Redesigning a minibinder against ribosome-recycling factor

An isoleucine stands out in the middle of this helical binding site, a branched hydrocarbon on a surface dominated by lysine, arginine and glutamate. It belongs to bacterial ribosome-recycling factor, which helps take ribosomes apart after translation and was the target for a 64-residue minibinder. The structures and binding effects below may be plausible, but all were computed and none was measured.

Target sequence: MPQSIISGAEARMKHTIEDLHSDLGTLRTGRATPALLDKVMVDYYGSLTPLKTMGQVSVPDARQLLVTPYDASVVGTIANAISRTDLGVTAIADGKSVRVSVPTLTTERRKEMVKLAGKKSEAHKIAVRNIRQDANKDLEKLEKDGEISKDDLARFKGDVQKITDKMIAEVDKIGKAKEAEIMEI

Starting binder: MSEEEEVKRMYEDLLEWFERWVRGFREGEIEFDEWDIETIASYAFVFGDDPEFLERFLRLLEEL

Backbone model:
């Protein structure tokens, strides 16, 4: 029973770590990836249509995307739709395709992205600490119900704290690695 | 959803967690410990550049 509480807390904390990786992976770092265009909607003959369903998106180099629509007649419409987004990209019709240039981040935008990465990291530390608190409350209930001793409770809380410290360190490591990545771009 | 909307959603979720924690403390269901100071500091760090959320956080903090 106590070990299932501890292992359950560890599993929830590991999921928090996985969520941090995913959350930081969505930060726009100035690299050209097809995911940048995932939310772009194009007026296709009166119907708002997701760009990703209208053609192929490729990455010819680190700062360019190439959109090759299945229907070449809408190349201009697609270029306009991309240019109107808040992505800060430039979209130019180039024959049957649209070339999308992704500008490098300004110094100020880099600072904003580093700050945001830090905030996301701190939010995940909060989640880890809340999981620890839930586990400690469950262990305290076992002691109050007479299922474990006070000495056992102290030992099990120590085990939860060791896991918590490990996970907090992992959050810091992941966050600092992302901040360094943003500054190198 | 825009980057700004995603951040506001994260802040709302964090405030809801903090509010539940404050309620649990006031009702005697949880004990305050030294780790809670670090958690409060983390909340302050996250909200520090949004005056509206910071004010809401501080109002909840005063209930302790």
């Amino acid at each position: 029973m106590p070990q299932s509480i501890i292992s359950g807390a560890e599993a929830r904390m590991k999921h928090t770590i996985e969520d941090l990786h995913s959350d930081l992976g969505t930060l726009r770092t100035g690299r050209a990836t097809p995911a940048l265009l995932d939310k772009v909607m194009v007026d296709y003959y009166g119907s708002l249509t997701p760009l990703k369903t209208m053609g192929q998106v490729s990455v010819p180099d680190a700062r360019q995307l190439l959109v090759t629509p299945y229907d070449a007649s809408v190349v201009g419409t697609i270029a306009n739709a991309i240019s109107r987004t808040d992505l800060g990209v430039t979209a130019i019709a180039d024959g049957k395709s649209v070339r999308v240039s992704v500008p490098t981040l300004t110094t100020e935008r880099r600072k904003e992205m580093v700050k945001l990465a830090g905030k996301k990291s701190e939010a995940h530390k909060i989640a880890v600490r809340n999981i620890r608190q839930d586990a400690n409350k469950d262990l305290e209930k076992l002691e109050k119900d007479g299922e474990i001793s006070k000495d056992d409770l102290a030992r099990f809380k120590g085990d939860v704290q060791k896991i918590t410290d490990k996970m907090i360190a992992e959050v810091d490591k992941i966050g600092k690695a992302k901040e360094a990545e943003i500054m190198e771009i | 959803m825009s980057e700004e909307e995603e951040v506001k959603r994260m802040y709302e979720d964090l405030l809801e967690w903090f509010e539940r924690w404050v309620r649990g403390f006031r009702e005697g269901e949880i004990e305050f410990d030294e780790w809670d100071i670090e958690t409060i500091a983390s909340y302050a760090f996250v909200f520090g550049d949004d005056p509206e959320f910071l004010e809401r956080f501080l109002r909840l903090l005063e209930e302790l």

The binder met the target with its first two helices and nearby loops. Each step applied one or more replacements to the best design so far.

Step 1 was p.Glu3Tyr, which was predicted to bind worse. In the binder's first helix, Glu3 had formed salt bridges with target Arg28 and Arg109 and rested against Leu116. Tyrosine lay against target Arg109, Met113 and Leu116 but had no charge to offer, which suggests that the added packing could not repay the lost ion pairs.

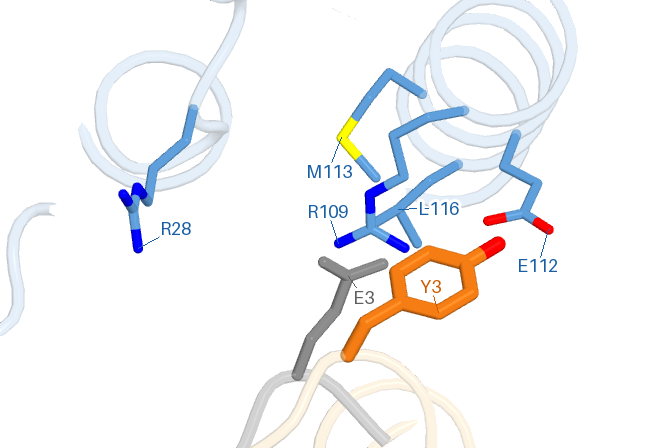
The p.Glu3Tyr replacement, with the old side chain in gray, the new one in orange, and target residues including Arg28, Arg109 and Leu116 in blue. Only one of the repeated predictions is pictured each time, with dashes for its possible hydrogen bonds; some don't hold up in repeat predictions, and the text doesn't count them.

Step 2 tried p.Met1Ile/p.Met10His, and predicted affinity fell. Binder position 1 made no lasting contact in either form. Met10, in the first helix, had covered target Ala123, whereas histidine only grazed it, and binder Tyr11 lost its hydrogen bond to target Lys119. A polar ring may suit that small nonpolar patch poorly, although the replacements were not tested separately.

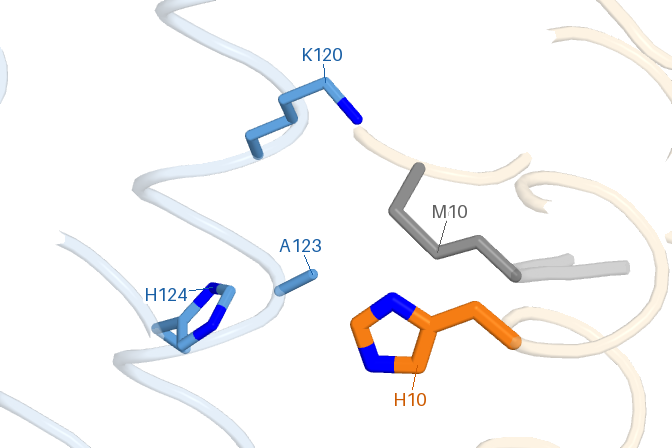
The p.Met10His replacement beside target Lys120, Ala123 and His124.

Step 3, p.Trp17Val/p.Thr39Glu, left predicted affinity about the same. Trp17 in the binder's first helix had leaned on target Ala127, while valine hardly reached target Asn130. In the second helix, position 39 exchanged contact with target Ile126 for contact with Arg129, without forming a salt bridge. The effects may have been small or may have cancelled, and the starting design was retained.

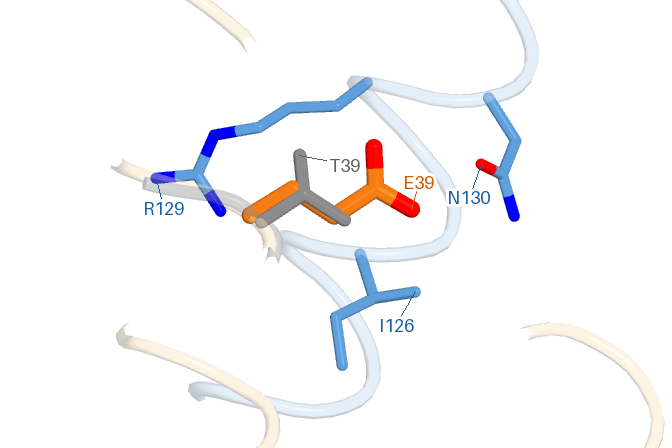
The p.Thr39Glu replacement with target Ile126, Arg129 and Asn130.

With p.Val46Tyr in step 4, the design was predicted to bind far more weakly. Val46, in the binder's second helix, had touched target Glu122 and made a backbone hydrogen bond to Lys119. Tyrosine kept both and spread over target Lys119, Ala123 and Ile126, but binder Trp21 and Phe45 lost their respective contacts with target Gln133 and Lys119. The large ring probably disturbed the fit of the surrounding interface.

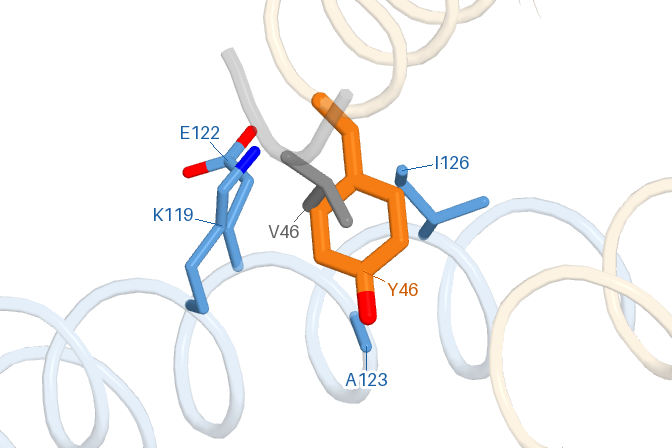
The p.Val46Tyr replacement among target Lys119, Glu122, Ala123 and Ile126.

Step 5 introduced p.Trp21Ile, which was predicted to be harmless but brought no gain and was not kept. This first-helix position gave up a hydrogen bond to target Gln133 and settled against Asn130 instead. Binder Tyr43 also gained a hydrogen bond to that asparagine, so the losses and gains may have balanced.

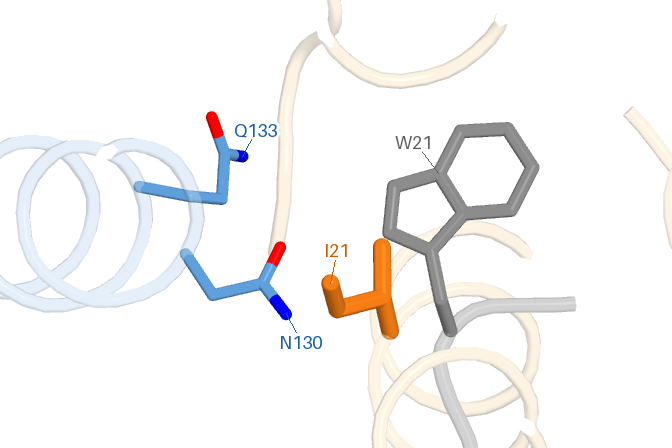
The p.Trp21Ile replacement near target Asn130 and Gln133.

Step 6 was p.Glu38Ile, and predicted affinity rose. Glu38, in the binder's second helix, had formed a salt bridge with target Arg129. Isoleucine packed against the same arginine, and binder Tyr43 gained a hydrogen bond to target Asn130. Arginine has a hydrocarbon stem as well as a charged tip, and covering it may have been worth more than an ion pair competing with water. This became the best design so far.

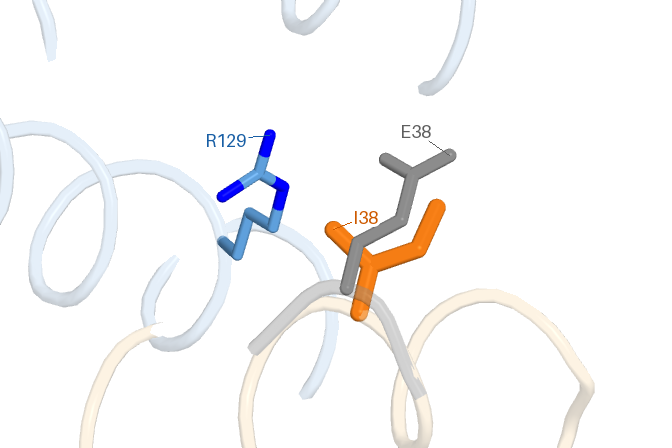
The p.Glu38Ile replacement next to target Arg129.

In step 7, p.Glu31Ser/p.Asp49Trp was expected to hurt badly. Both positions lay in binder loops. Serine replaced a likely repulsion between binder Glu31 and target Glu140 with hydrogen bonding, which looked favorable. Tryptophan, however, merely lay against target Lys119, where binder Asp49 had made a salt bridge. Losing that acid seems the likelier cause, though the pairing leaves it unproven.

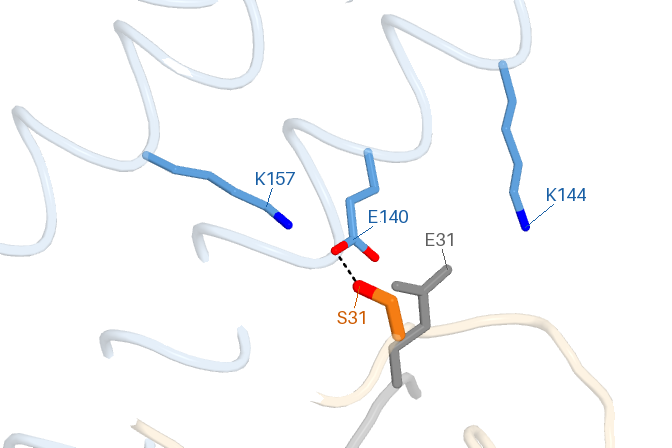
The p.Glu31Ser replacement with target Glu140, Lys144 and Lys157.

Step 8 combined p.Glu29Lys/p.Tyr43Asp and was predicted to be very harmful. The variant could not be placed reliably on the target, so only the old contacts offer clues. Binder Glu29, in a loop, had paired with target Lys137, which a lysine would tend to repel. Binder Tyr43, in the second helix, had covered target Ile126 and hydrogen-bonded to Asn130, a double role that a short, charged aspartate would struggle to fill.

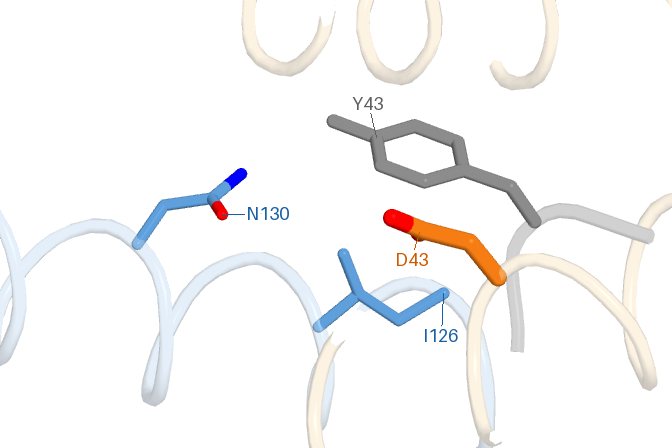
The p.Tyr43Asp replacement with target Ile126 and Asn130.

For step 9, the replacements were p.Met1Leu/p.Asp36Leu, and predicted affinity fell sharply. Again no trustworthy bound arrangement emerged. Binder Asp36, in the second helix, had made a salt bridge to target Arg132 and a hydrogen bond to Gln133, neither of which a leucine side chain can supply. Since the binder's first residue had shown no stable contact, position 36 is the stronger suspect.

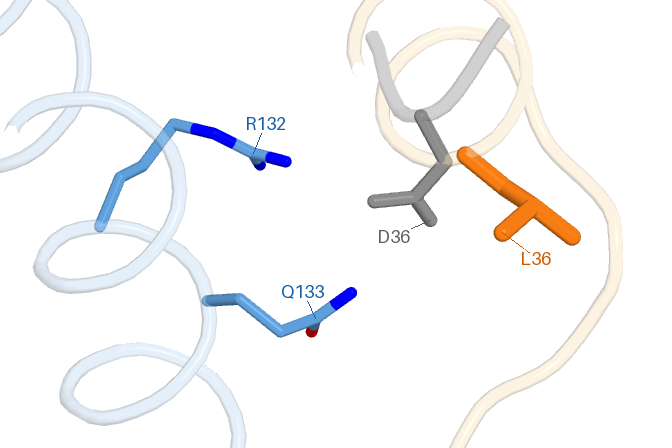
The p.Asp36Leu replacement near target Arg132 and Gln133, with the variant laid onto the earlier design's pose.

Step 10, p.Ser42Thr, was predicted to bind more weakly. From the binder's second helix, Ser42 had nestled against target Glu122 and Ile126 while hydrogen-bonding to Glu122 and Arg129. Threonine preserved the packing but lost the hydrogen bonds. It also carries a hydroxyl, so its extra methyl group may have kept that hydroxyl from pointing the same way in a confined space.

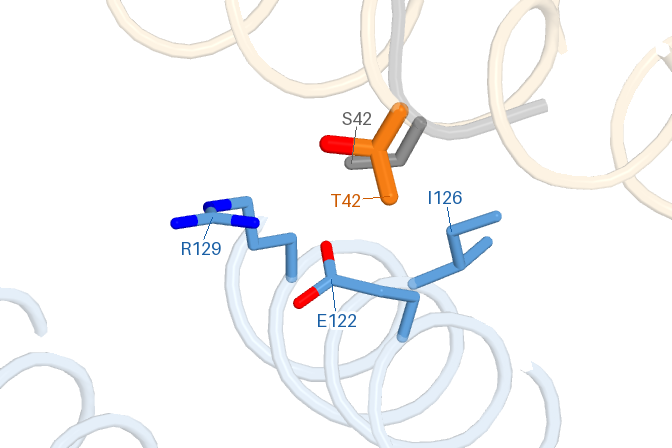
The p.Ser42Thr replacement among target Glu122, Ile126 and Arg129.

Step 11 brought p.Ile30Phe/p.Trp35Glu, and the design was predicted to bind more tightly. Binder loop position 30 touched target Gln133 both before and after. In the second helix, Glu35 kept the tryptophan's packing against target Arg132 and Gln161, adding a salt bridge to Arg129 and a hydrogen bond to Gln161. These gains may have outweighed its closeness to the like-charged target Asp165 and the loss of binder Ser42's hydrogen bond to target Arg129. Neither replacement can be credited alone, and both were carried forward.

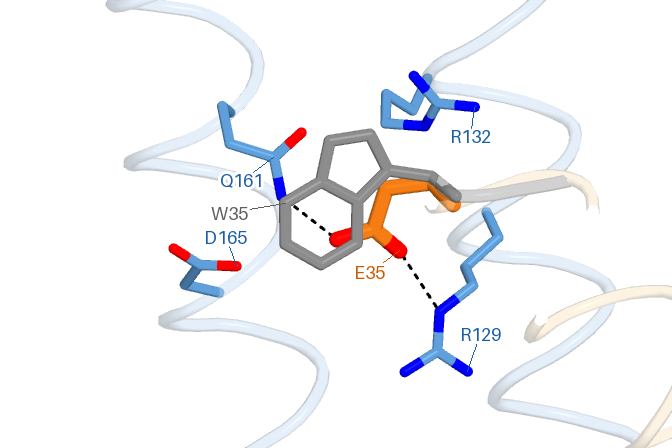
The p.Trp35Glu replacement with target Arg129, Arg132, Gln161 and Asp165.

In step 12, p.Ser42Asn was predicted to be harmful. Asparagine stayed against target Ile126 but lost both the hydrogen bond and the packing that serine had made with target Glu122. As with threonine, being polar was not enough, and serine's small size appears to have mattered.

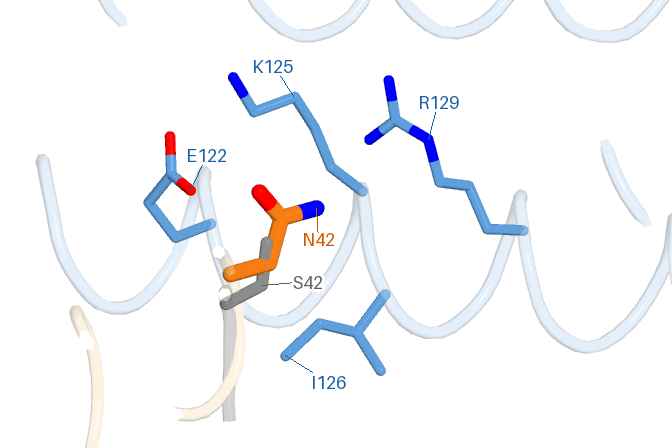
The p.Ser42Asn replacement beside target Glu122, Lys125, Ile126 and Arg129.

Step 13 was p.Lys8Arg, with predicted affinity essentially unchanged. Neither side chain engaged the target consistently from this spot in the binder's first helix, and the charge stayed the same, which probably explains the indifference. The lysine was retained.

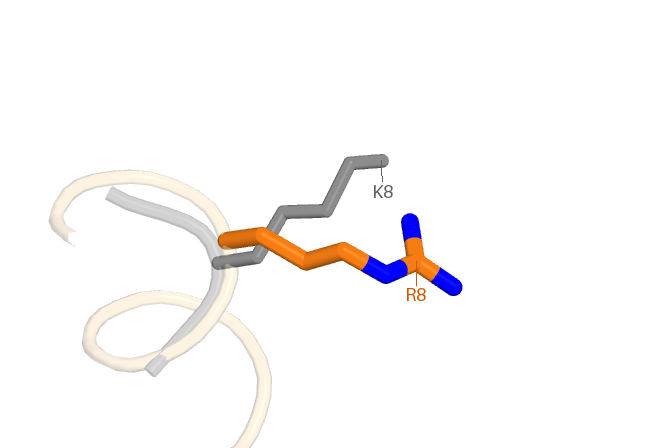
The p.Lys8Arg replacement, with no target residue close enough to be drawn.

Step 14 tested p.Val46Arg, which was predicted to bind much worse. Arginine gained a salt bridge to target Glu122 but lost valine's backbone hydrogen bond to target Lys119. Binder Ile38 also came away from target Arg129, and binder Ser42 from target Ile126. Together with the tyrosine result, this suggests that a large residue at position 46 unsettles the interface even when its own contacts look attractive.

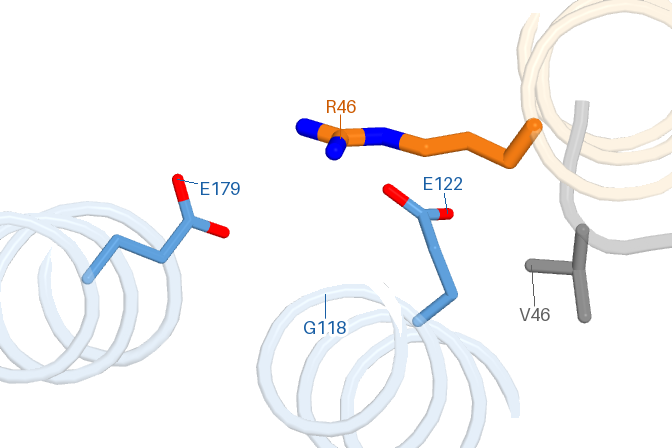
The p.Val46Arg replacement with target Gly118, Glu122 and Glu179, the old binder laid onto the new pose.

After p.Glu3Asp/p.Asp49Glu in step 15, predicted affinity fell. The binder's shorter Asp3 still paired with target Arg109 but no longer reached Leu116. Its longer Glu49 formed a salt bridge with target Lys115 instead of Lys119. Both charges were conserved, so side-chain length apparently mattered at one or both positions.

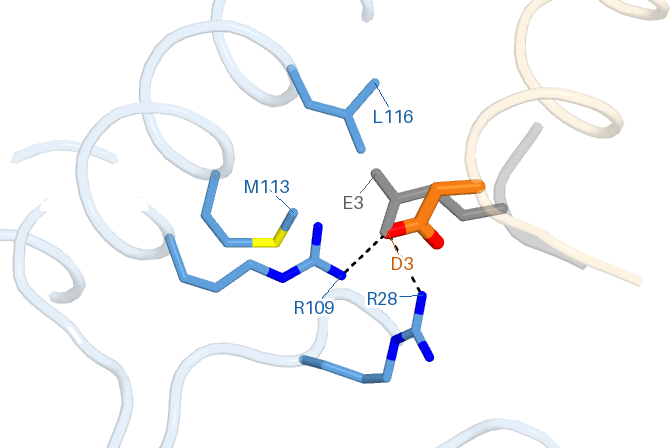
The p.Glu3Asp replacement near target Arg28, Arg109, Met113 and Leu116.

Step 16 applied p.Glu6Gln/p.Leu14Met/p.Asp36Leu/p.Ser42Tyr, a set expected to hurt severely. The modelled complex was too uncertain for new contacts to be read. Binder Glu6 had only brushed target Lys120, but binder Leu14 had sat on target Ala123 and Ile126. The set also removed the binder's Asp36 again and put a large ring at position 42, where smaller increases in size had already fared poorly. Any of these could have contributed.

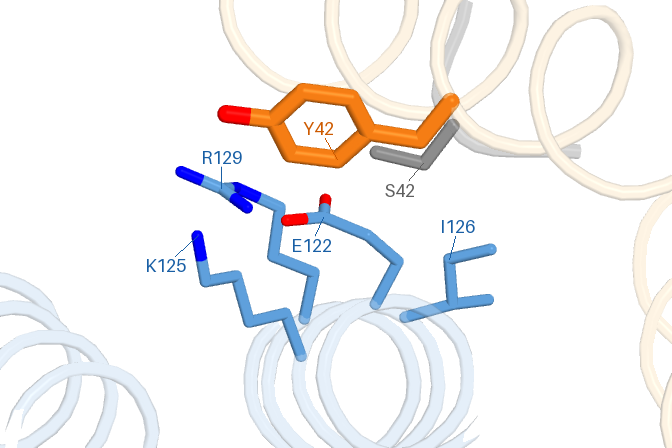
The p.Ser42Tyr replacement with target Glu122, Lys125, Ile126 and Arg129.

Step 17, p.Glu3His/p.Glu6Phe/p.Phe30Tyr/p.Phe45His, was predicted to bind far more weakly. Binder His3 touched target Leu27 and Leu116 but lacked the salt bridge to Arg109, and binder Phe6 lay against target Asp23. Binder Tyr30 added packing with target Lys137 and a hydrogen bond to Asp134, while position 45 stayed against target Glu122. The lost charge at position 3 fits step 1, but the contacts do not fully explain so large a drop.

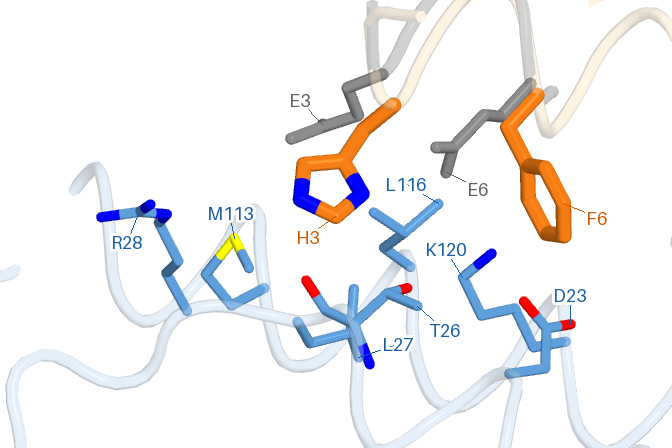
The p.Glu3His/p.Glu6Phe replacements with target residues including Asp23, Leu27, Leu116 and Lys120.

Step 18 applied p.Glu16Arg/p.Trp17Ala/p.Trp21Phe/p.Phe45Lys, a set predicted to be helpful. In the binder's first helix, position 16 had no lasting target contact, and position 21 only skimmed target Gln133, before and after. Alanine at 17 gave up most of tryptophan's contact with target Asn130. In the second helix, Lys45 kept phenylalanine's packing against target Glu122 and added a salt bridge to it. That is the most visible gain, although it was never isolated, and all four replacements were kept.

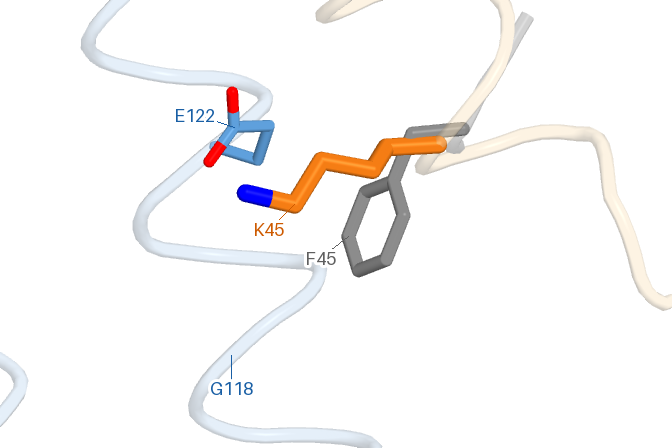
The p.Phe45Lys replacement beside target Gly118 and Glu122.

The design from step 18 was the best overall. It carried p.Glu16Arg/p.Trp17Ala/p.Trp21Phe/p.Ile30Phe/p.Trp35Glu/p.Glu38Ile/p.Phe45Lys, had a confidently modelled interface, and was predicted to bind far better than the starting binder.

Final binder: MSEEEEVKRMYEDLLRAFERFVRGFREGEFEFDEEDIITIASYAKVFGDDPEFLERFLRLLEEL

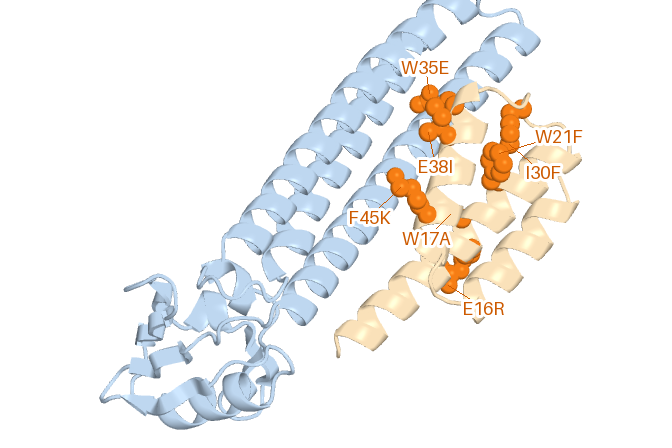
The whole final complex, with the target in pale blue, the binder in pale orange, and side chains that differ from the start as orange spheres.

Against this target, the predictions favor a compact nonpolar center surrounded by well-placed charges. Binder Met10, Leu14 and Tyr43 covered the patch formed by target Ala123 and Ile126, and isoleucine did better than glutamate at binder position 38, against target Arg129. Toward one end of the site, the favored design had acids at positions 29, 33, 35 and 36 facing target Lys137, Arg132 and Arg129. Toward the other, binder Glu3 and Asp49 met target Arg109, Lys115 and Lys119, while binder Lys45 paired with target Glu122. Most of these charge preferences rest on modelled contacts or grouped replacements, so they are less certain individually than as a pattern.

The predictions also favor keeping the second helix small where it lies close to target Glu122, with serine at binder position 42 and valine at 46, while the tryptophans at 17 and 21 appeared dispensable. They argue against enlarging positions 42 or 46, putting polar or charged residues over the nonpolar center, and removing or resizing the acids at 3, 36 and 49. An extra local contact was no guarantee of higher predicted affinity, especially when it came at the expense of contacts elsewhere along the helices.